User: The target is a DUF2513 domain-containing protein from Burkholderiaceae.

Target sequence: MRIDHDYIKRMIDVILSHPSPTFTIEDFDSAGLPYQTPEFEFHMKLFDDQGLIEQDDGDPGFGLTKGIDGYASWSVLPLRLTSRGHDFGEAVSDKSVWEKVRKELPGAAMSSLVTVSVGLFQAYAKNKLGLN

Starting minibinder sequence: SKKEELRKILKDNYGISDEVFEKLKGKKKAEFKKEAKKILHNELVKKNGEKVLKEWPEIVEIFKELAKEIPEDTIEGKIAKVLSNMRIVRRANQ

Co-folded model of the target and the binder:
Amino acid sequence: MRIDHDYIKRMIDVILSHPSPTFTIEDFDSAGLPYQTPEFEFHMKLFDDQGLIEQDDGDPGFGLTKGIDGYASWSVLPLRLTSRGHDFGEAVSDKSVWEKVRKELPGAAMSSLVTVSVGLFQAYAKNKLGLN
Amino acid sequence: SKKEELRKILKDNYGISDEVFEKLKGKKKAEFKKEAKKILHNELVKKNGEKVLKEWPEIVEIFKELAKEIPEDTIEGKIAKVLSNMRIVRRANQ
């Protein structure tokens, strides 16, 4: 499975539009991103690998238990964005930043998407404020 | 009692014996949370297959209600809480 930039954007939109500082896998389901799909598992794992999300209580993982039996189980847990996750989310929500990243980095690893998006957002913010 | 109701549902409807409760006795809170989910997942799927996948959206509501009625410091209460939060799905990359 390949990283889907539009899926990432949709996941971020769900999280940032949520009125609580915490969210659950059911919030994605309600927004048309069903957690019972390979796409959701894949992209949630990428968010976890990059340190963008964490459990609200500090326990490790994001609620997925993989079985060897062709099934898995999710726990419905309160999750939150980390500081790094918020930095990425703001960059993704900036249309100029995200359109440029989508066009210039179509096959990039998740780590590169995060680093370049945040860096570009910061560069644009500095330029707007005349801090360069 | 509500404890006996939980055990009866698990045993009669899903084939989950009281031995599962014995395995989880005495485990510390963090160890319990991790071990209980893994053991319950494996037993439920091994013994029920597609039945558990199909029925789980409805049965989870029963476990939520039982979790409210069973004291949280009992093994039955802790298991009911784990089950009430559990969502069983088909693996994407089998």

Expert: The structures and outcomes I describe are computed predictions rather than measurements, and real binding may differ.

User: The first step is R87→D. On the binder's strand, R87 forms a salt bridge with target E26, rests against Y35 and V76, and shares a backbone hydrogen bond with W74. Is the variant predicted to lose affinity?

Expert: Yes, predicted affinity falls sharply, and the binder no longer has a reliable placement on the target. Aspartate probably puts a negative charge near target E26 while removing the long side chain that lay against Y35 and V76. The starting design remains the baseline.

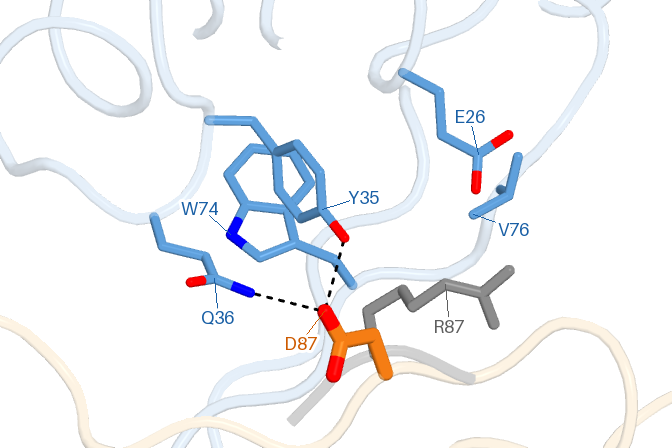
Binder R87→D, with the old side chain gray, the new one orange, and target E26, Y35, W74 and V76 blue. Each close-up shows one of several predicted models, with close polar atoms joined by dashes; the discussion ignores those that don't recur across predictions.

User: Would the binder be expected to bind better or worse after R87→T, which replaces the same partner of target E26 with a neutral residue?

Expert: Far worse, apparently, again with no dependable predicted complex. Threonine generally suits strands and would not repel target E26, so losing arginine's charge and reach seems damaging enough. R87 stays.

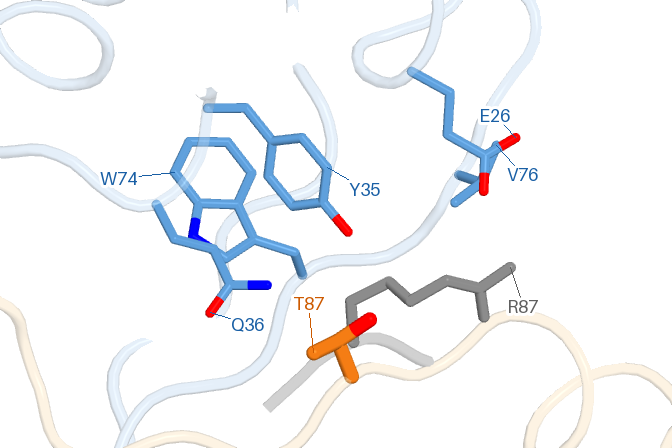
Binder R87→T beside target E26, Y35, W74 and V76.

User: H41, on the binder's third helix, lies against target Y71, A72 and S73 and hydrogen-bonds to S73. Does H41→Q reduce predicted affinity?

Expert: Yes, it reduces it greatly, leaving the modelled binding position uncertain. Glutamine can also form hydrogen bonds, so the fit of histidine's flat ring against the target strand may be what matters. H41 is kept.

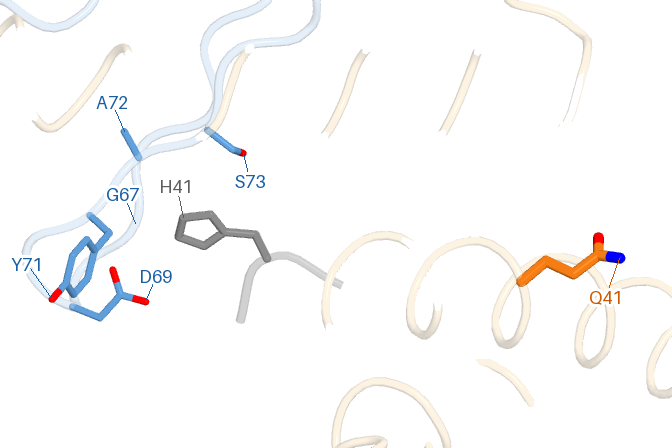
Binder H41→Q, laid onto the earlier design's pose, with target Y71, A72 and S73.

User: A92, in the loop after the binder's strand, touches target P38. Is the A92→P variant a stronger binder in the predictions?

Expert: Yes, it is predicted to be stronger and becomes the baseline. P92 touches the same target residue, so the contacts alone don't explain the gain. Proline's restricted backbone may steady the end of the strand.

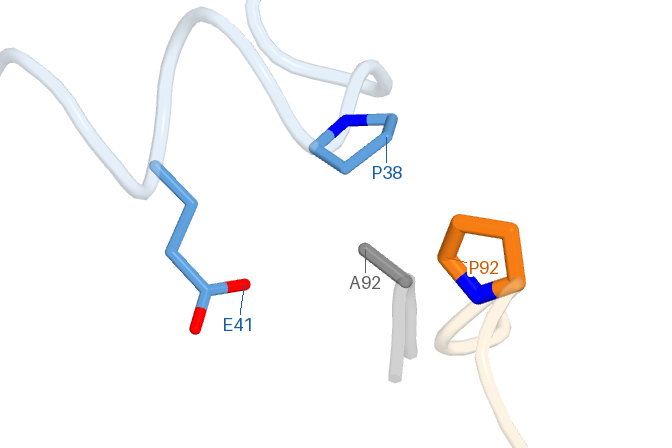
Binder A92→P near target P38 and E41.

User: Binder I88 only grazes target A72 and S73, while P92 rests on target P38. If we swap in I88→L/P92→N, does the modelled binder hold on any differently?

Expert: Yes, its predicted hold weakens, so neither substitution is kept. L88 grazes the same residues, and N92 has no consistent target contact. Losing the proline is a plausible cause, though the two changes are not tested separately.

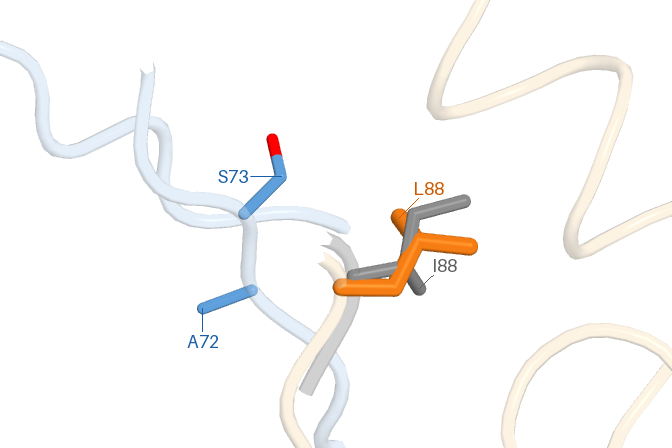
Binder I88→L beside target A72 and S73.

User: M86, on the binder's strand, lies against target S73. Would you expect M86→W to help the binder engage the target?

Expert: No, predicted engagement seems unaffected. W86 still meets target S73. Elsewhere, binder H41 gains a hydrogen bond to target D69, while binder K37 loses its contacts with target G63 and T65. These shifts may offset one another, and the baseline keeps M86.

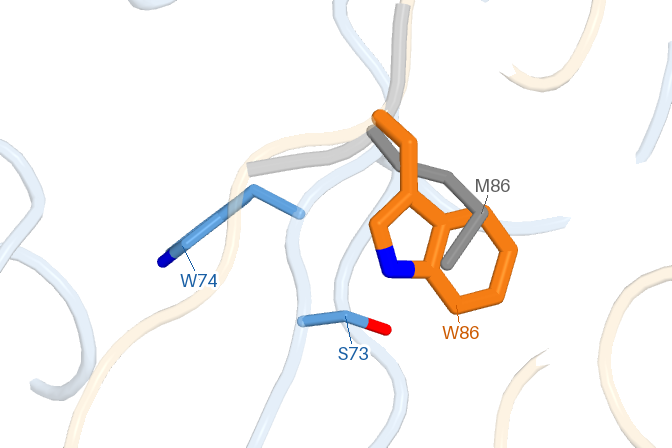
Binder M86→W beside target S73 and W74.

User: R91, on the binder's strand, forms a salt bridge with target E41 but sits near the like-charged K66. It touches target K66, G70, Y71 and A72, with a backbone hydrogen bond to G70. Does the R91→Q variant lose predicted affinity?

Expert: Yes, much of the predicted affinity is lost, and no trustworthy bound arrangement emerges. Glutamine may give up the charge pairing without offering much hydrophobic packing in exchange. The baseline is unchanged.

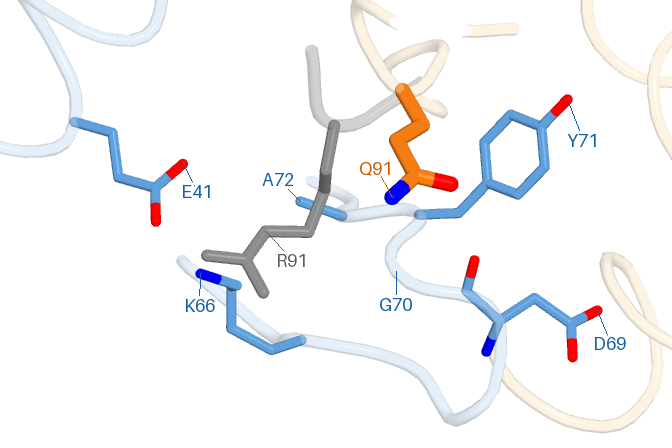
Binder R91→Q among target E41, K66, G70, Y71 and A72.

User: Would predicted binding be better or worse after R87→E/R91→L, replacing the binder arginines that pair with target E26 and E41?

Expert: Far worse, with the modelled binder finding no clear position, so the pair is dropped. E87 probably repels target E26, which fits the earlier results at binder position 87. This step cannot separate out the effect of L91.

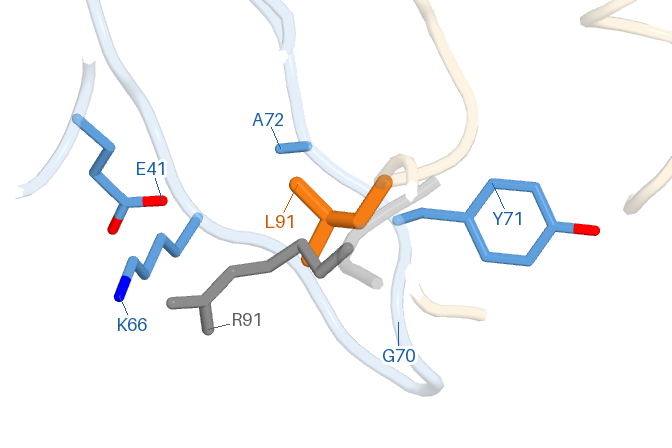
Binder R91→L among target E41, K66, G70, Y71 and A72.

User: R87→A trims the binder side chain that meets target E26, Y35 and V76 to a methyl group. Does it reduce computed affinity?

Expert: Yes, computed affinity drops steeply, and the complex is again ill defined. Alanine adds neither bulk nor charge, so the likely cause is simply the absence of arginine's salt bridge and packing. R87 stays.

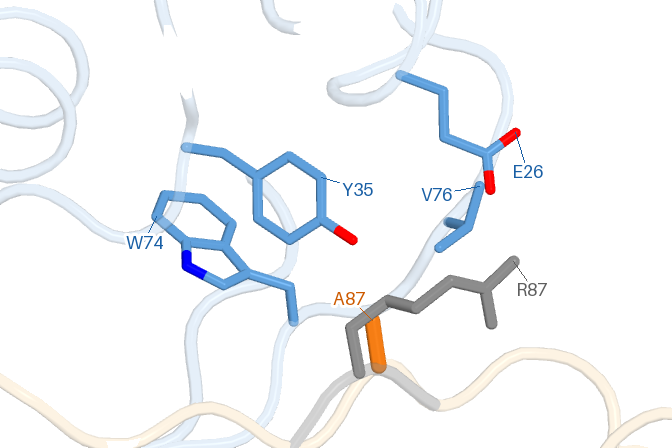
Binder R87→A beside target E26, Y35, W74 and V76.

User: N42, on the binder's third helix, touches target I68, and E50, on its fourth, hydrogen-bonds to target Y71. Is N42→T/E50→F predicted to make a stronger binder?

Expert: No, it is predicted to bind about as well, and the baseline stands. T42 has no lasting target contact, while F50 hydrogen-bonds to target Y71 through its backbone. Neither original side chain looks essential, although opposing effects could cancel.

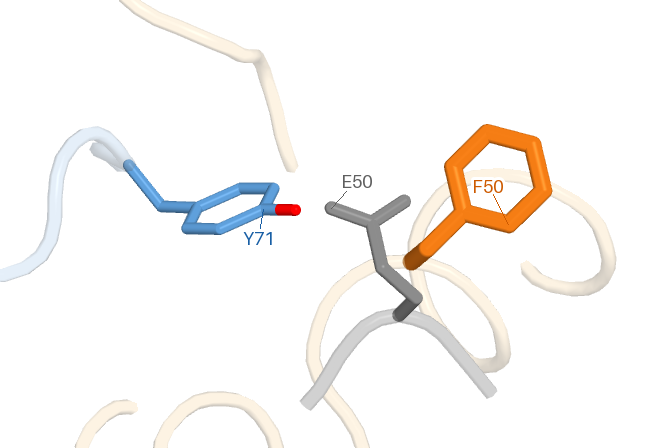
Binder E50→F beside target Y71.

User: K38, on the binder's third helix, leans on target T65. With K38→T, is the binder expected to hold on any differently?

Expert: Not really; the predicted hold is much as before. T38 still reaches target T65, suggesting that this contact needs neither lysine's length nor its charge. The baseline retains K38.

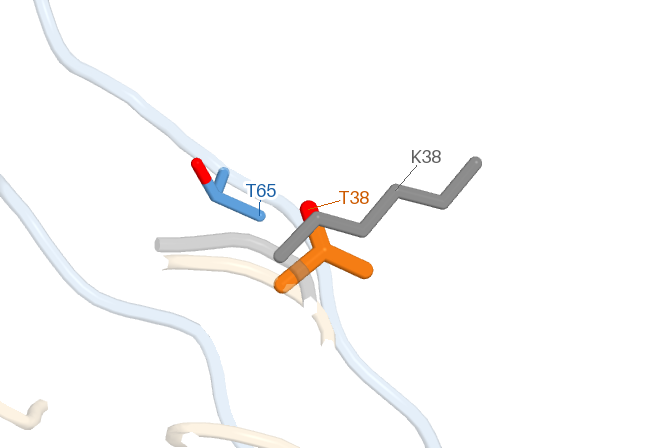
Binder K38→T beside target T65.

User: G49, on the binder's fourth helix, just brushes target Y71, and binder R91 pairs with target E41 close to K66. Would you expect G49→P/R91→L to help engagement?

Expert: Yes, it is predicted to help, and both substitutions join the baseline. P49 now sits against target Y71. L91 keeps the backbone bond to target G70 and nestles against P38, E41 and A72. Nonpolar packing and relief from repulsion by target K66 may make up for the salt bridge, but neither substitution can take the credit alone.

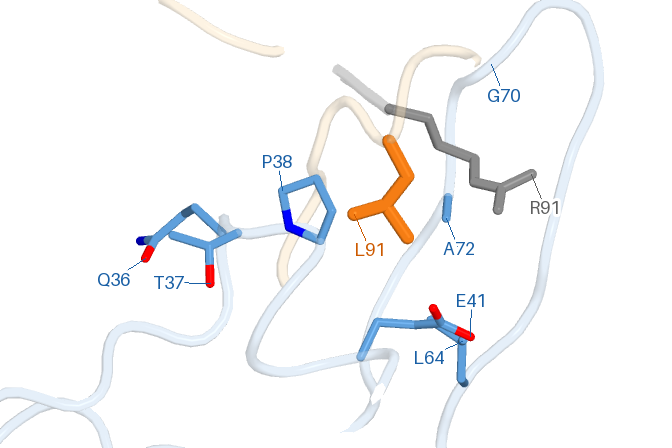
Binder R91→L among target P38, E41, L64, G70 and A72.

User: Does P49→L, at that binder contact with target Y71, reduce predicted affinity?

Expert: Yes, predicted affinity falls, so P49 stays. L49 still touches target Y71, but binder E50 loses its hydrogen bond to that tyrosine and binder L91 loses contact with target P38. Proline may set the local helix geometry in a way leucine cannot.

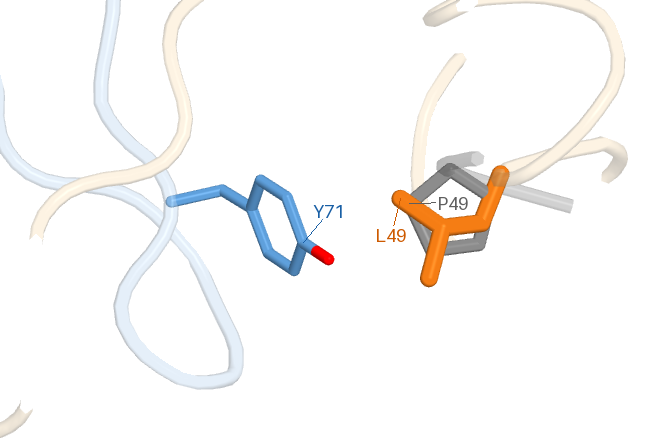
Binder P49→L beside target Y71.

User: Binder I88 makes only glancing contact with target A72 and S73. Is the I88→F variant expected to be a stronger binder?

Expert: Yes, it is predicted to be stronger, and F88 enters the baseline. The ring lies against target S73, and binder L91 gains contact with target L64. Phenylalanine's greater reach probably lets the paired strands fit more snugly.

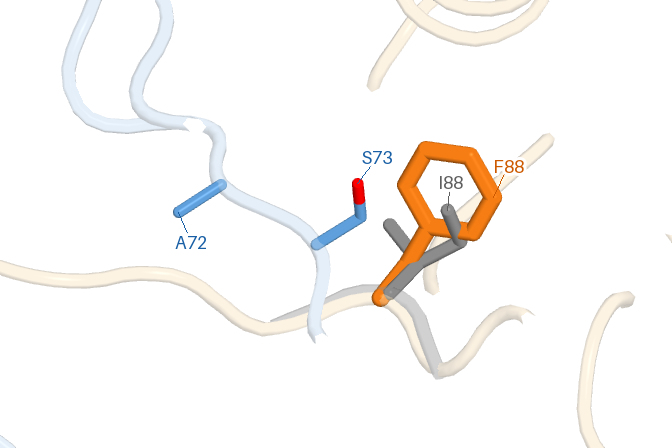
Binder I88→F beside target A72 and S73.

User: Binder L91 now touches target P38, E41, L64 and A72. If we swap in L91→A, does the predicted hold change?

Expert: Yes, the modelled binder loses some hold. A91 keeps the backbone bond to target G70 and touches G70 and Y71, but seems too small to fill leucine's space. New contacts from binder K33 to target D59 and binder H41 to target G67 apparently don't compensate. L91 stays.

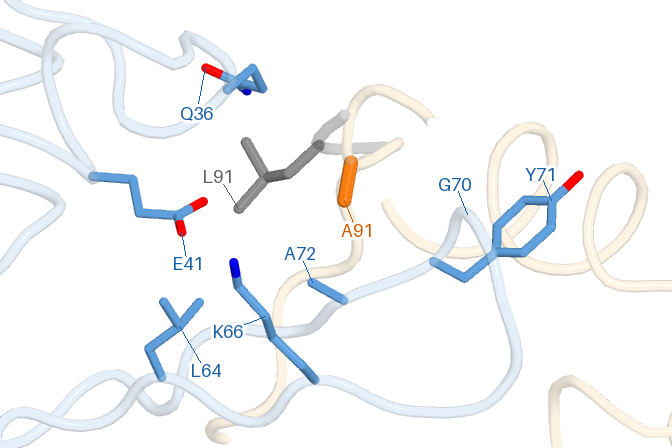
Binder L91→A among target E41, L64, G70, Y71 and A72.

User: N85, on the helix just before the binder's strand, touches target V76 and shares a backbone hydrogen bond with it. Would you expect N85→F to help engagement?

Expert: No, it is predicted to hinder engagement badly. F85 keeps the backbone bond but lies against target L77 instead. Binder L91 shifts from target E41 and L64 toward K66 and G70, and binder E50 stops packing against target Y71. The bulky ring may disturb the seating of the whole strand, so N85 is kept.

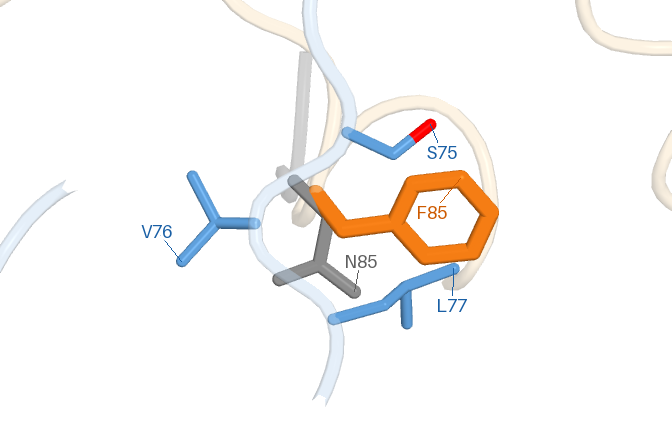
Binder N85→F beside target S75, V76 and L77.

User: L91→H replaces the binder leucine lying against target P38, E41, L64 and A72. Is this variant predicted to lose affinity?

Expert: Yes, predicted affinity is lost. H91 hydrogen-bonds to target E41, keeps the G70 backbone bond and touches E41, K66, G70, Y71 and A72, while binder K33 gains packing with target D59. But histidine misses target P38 and L64, and that nonpolar contact seems worth more than the new hydrogen bond. L91 remains.

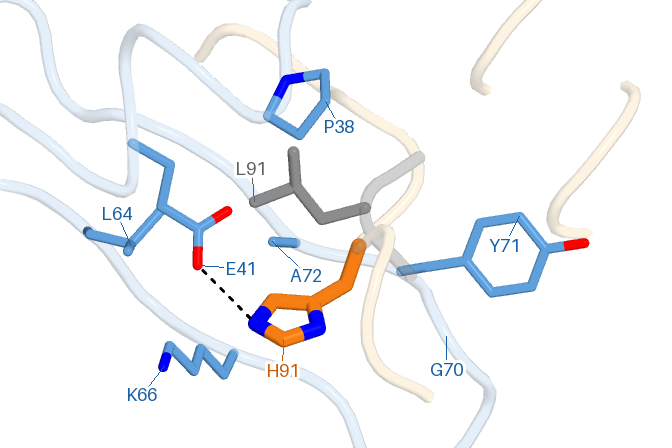
Binder L91→H among target P38, E41, L64, K66 and A72.

User: Binder F88 rests on target S73. Would predicted binding be better or worse after F88→M?

Expert: Neither, it is expected to be similar. M88 also reaches target S73, though binder P92 loses contact with target P38. Reach therefore seems to matter more here than an aromatic ring. The baseline keeps F88.

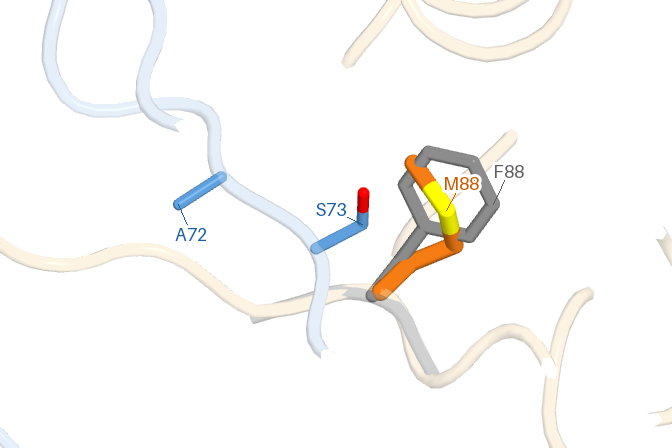
Binder F88→M beside target A72 and S73.

User: Which design comes out best overall?

Expert: The one carrying G49→P/I88→F/R91→L/A92→P. It is predicted to bind far better than the starting design, with a confidently modelled interface.

Final sequence: SKKEELRKILKDNYGISDEVFEKLKGKKKAEFKKEAKKILHNELVKKNPEKVLKEWPEIVEIFKELAKEIPEDTIEGKIAKVLSNMRFVRLPNQ

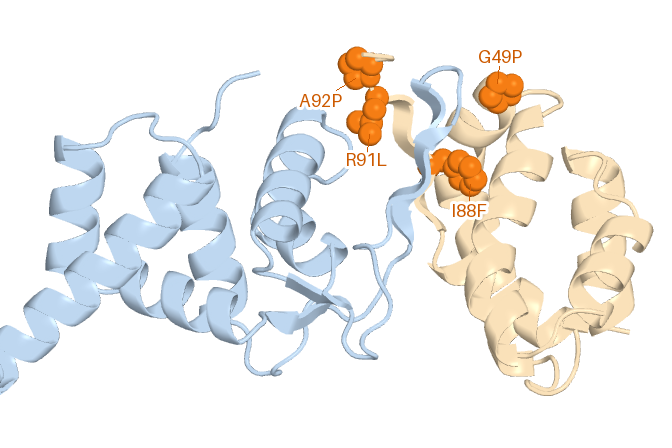
The whole final complex, with the target pale blue, the binder pale orange, and side chains that differ from the start as orange spheres.

User: What does this target want from a binder?

Expert: The predictions favor a strand that pairs with the target's own, with backbone hydrogen bonds from binder positions 85, 87, 89 and 91 to target V76, W74, A72 and G70. Along it, they favor arginine at 87 to meet target E26, leucine at 91 to reach target P38 and L64, and phenylalanine or methionine at 88 to cover target S73. They also favor binder H41 against the target strand, and prolines at 49 and 92, beside target Y71 and P38.

Binder V89 packs against target Y35 and W74, binder K33 pairs with target D57 and D59, and binder K37 hydrogen-bonds around target T65, though no substitution tests these three. Binder positions 38, 42, 50 and 86 tolerate the changes tried.

In the binder, the predictions argue against short or acidic residues at 87, glutamine at 41, a bulky ring at 85, leucine in place of proline at 49, and tiny or neutral polar side chains at 91.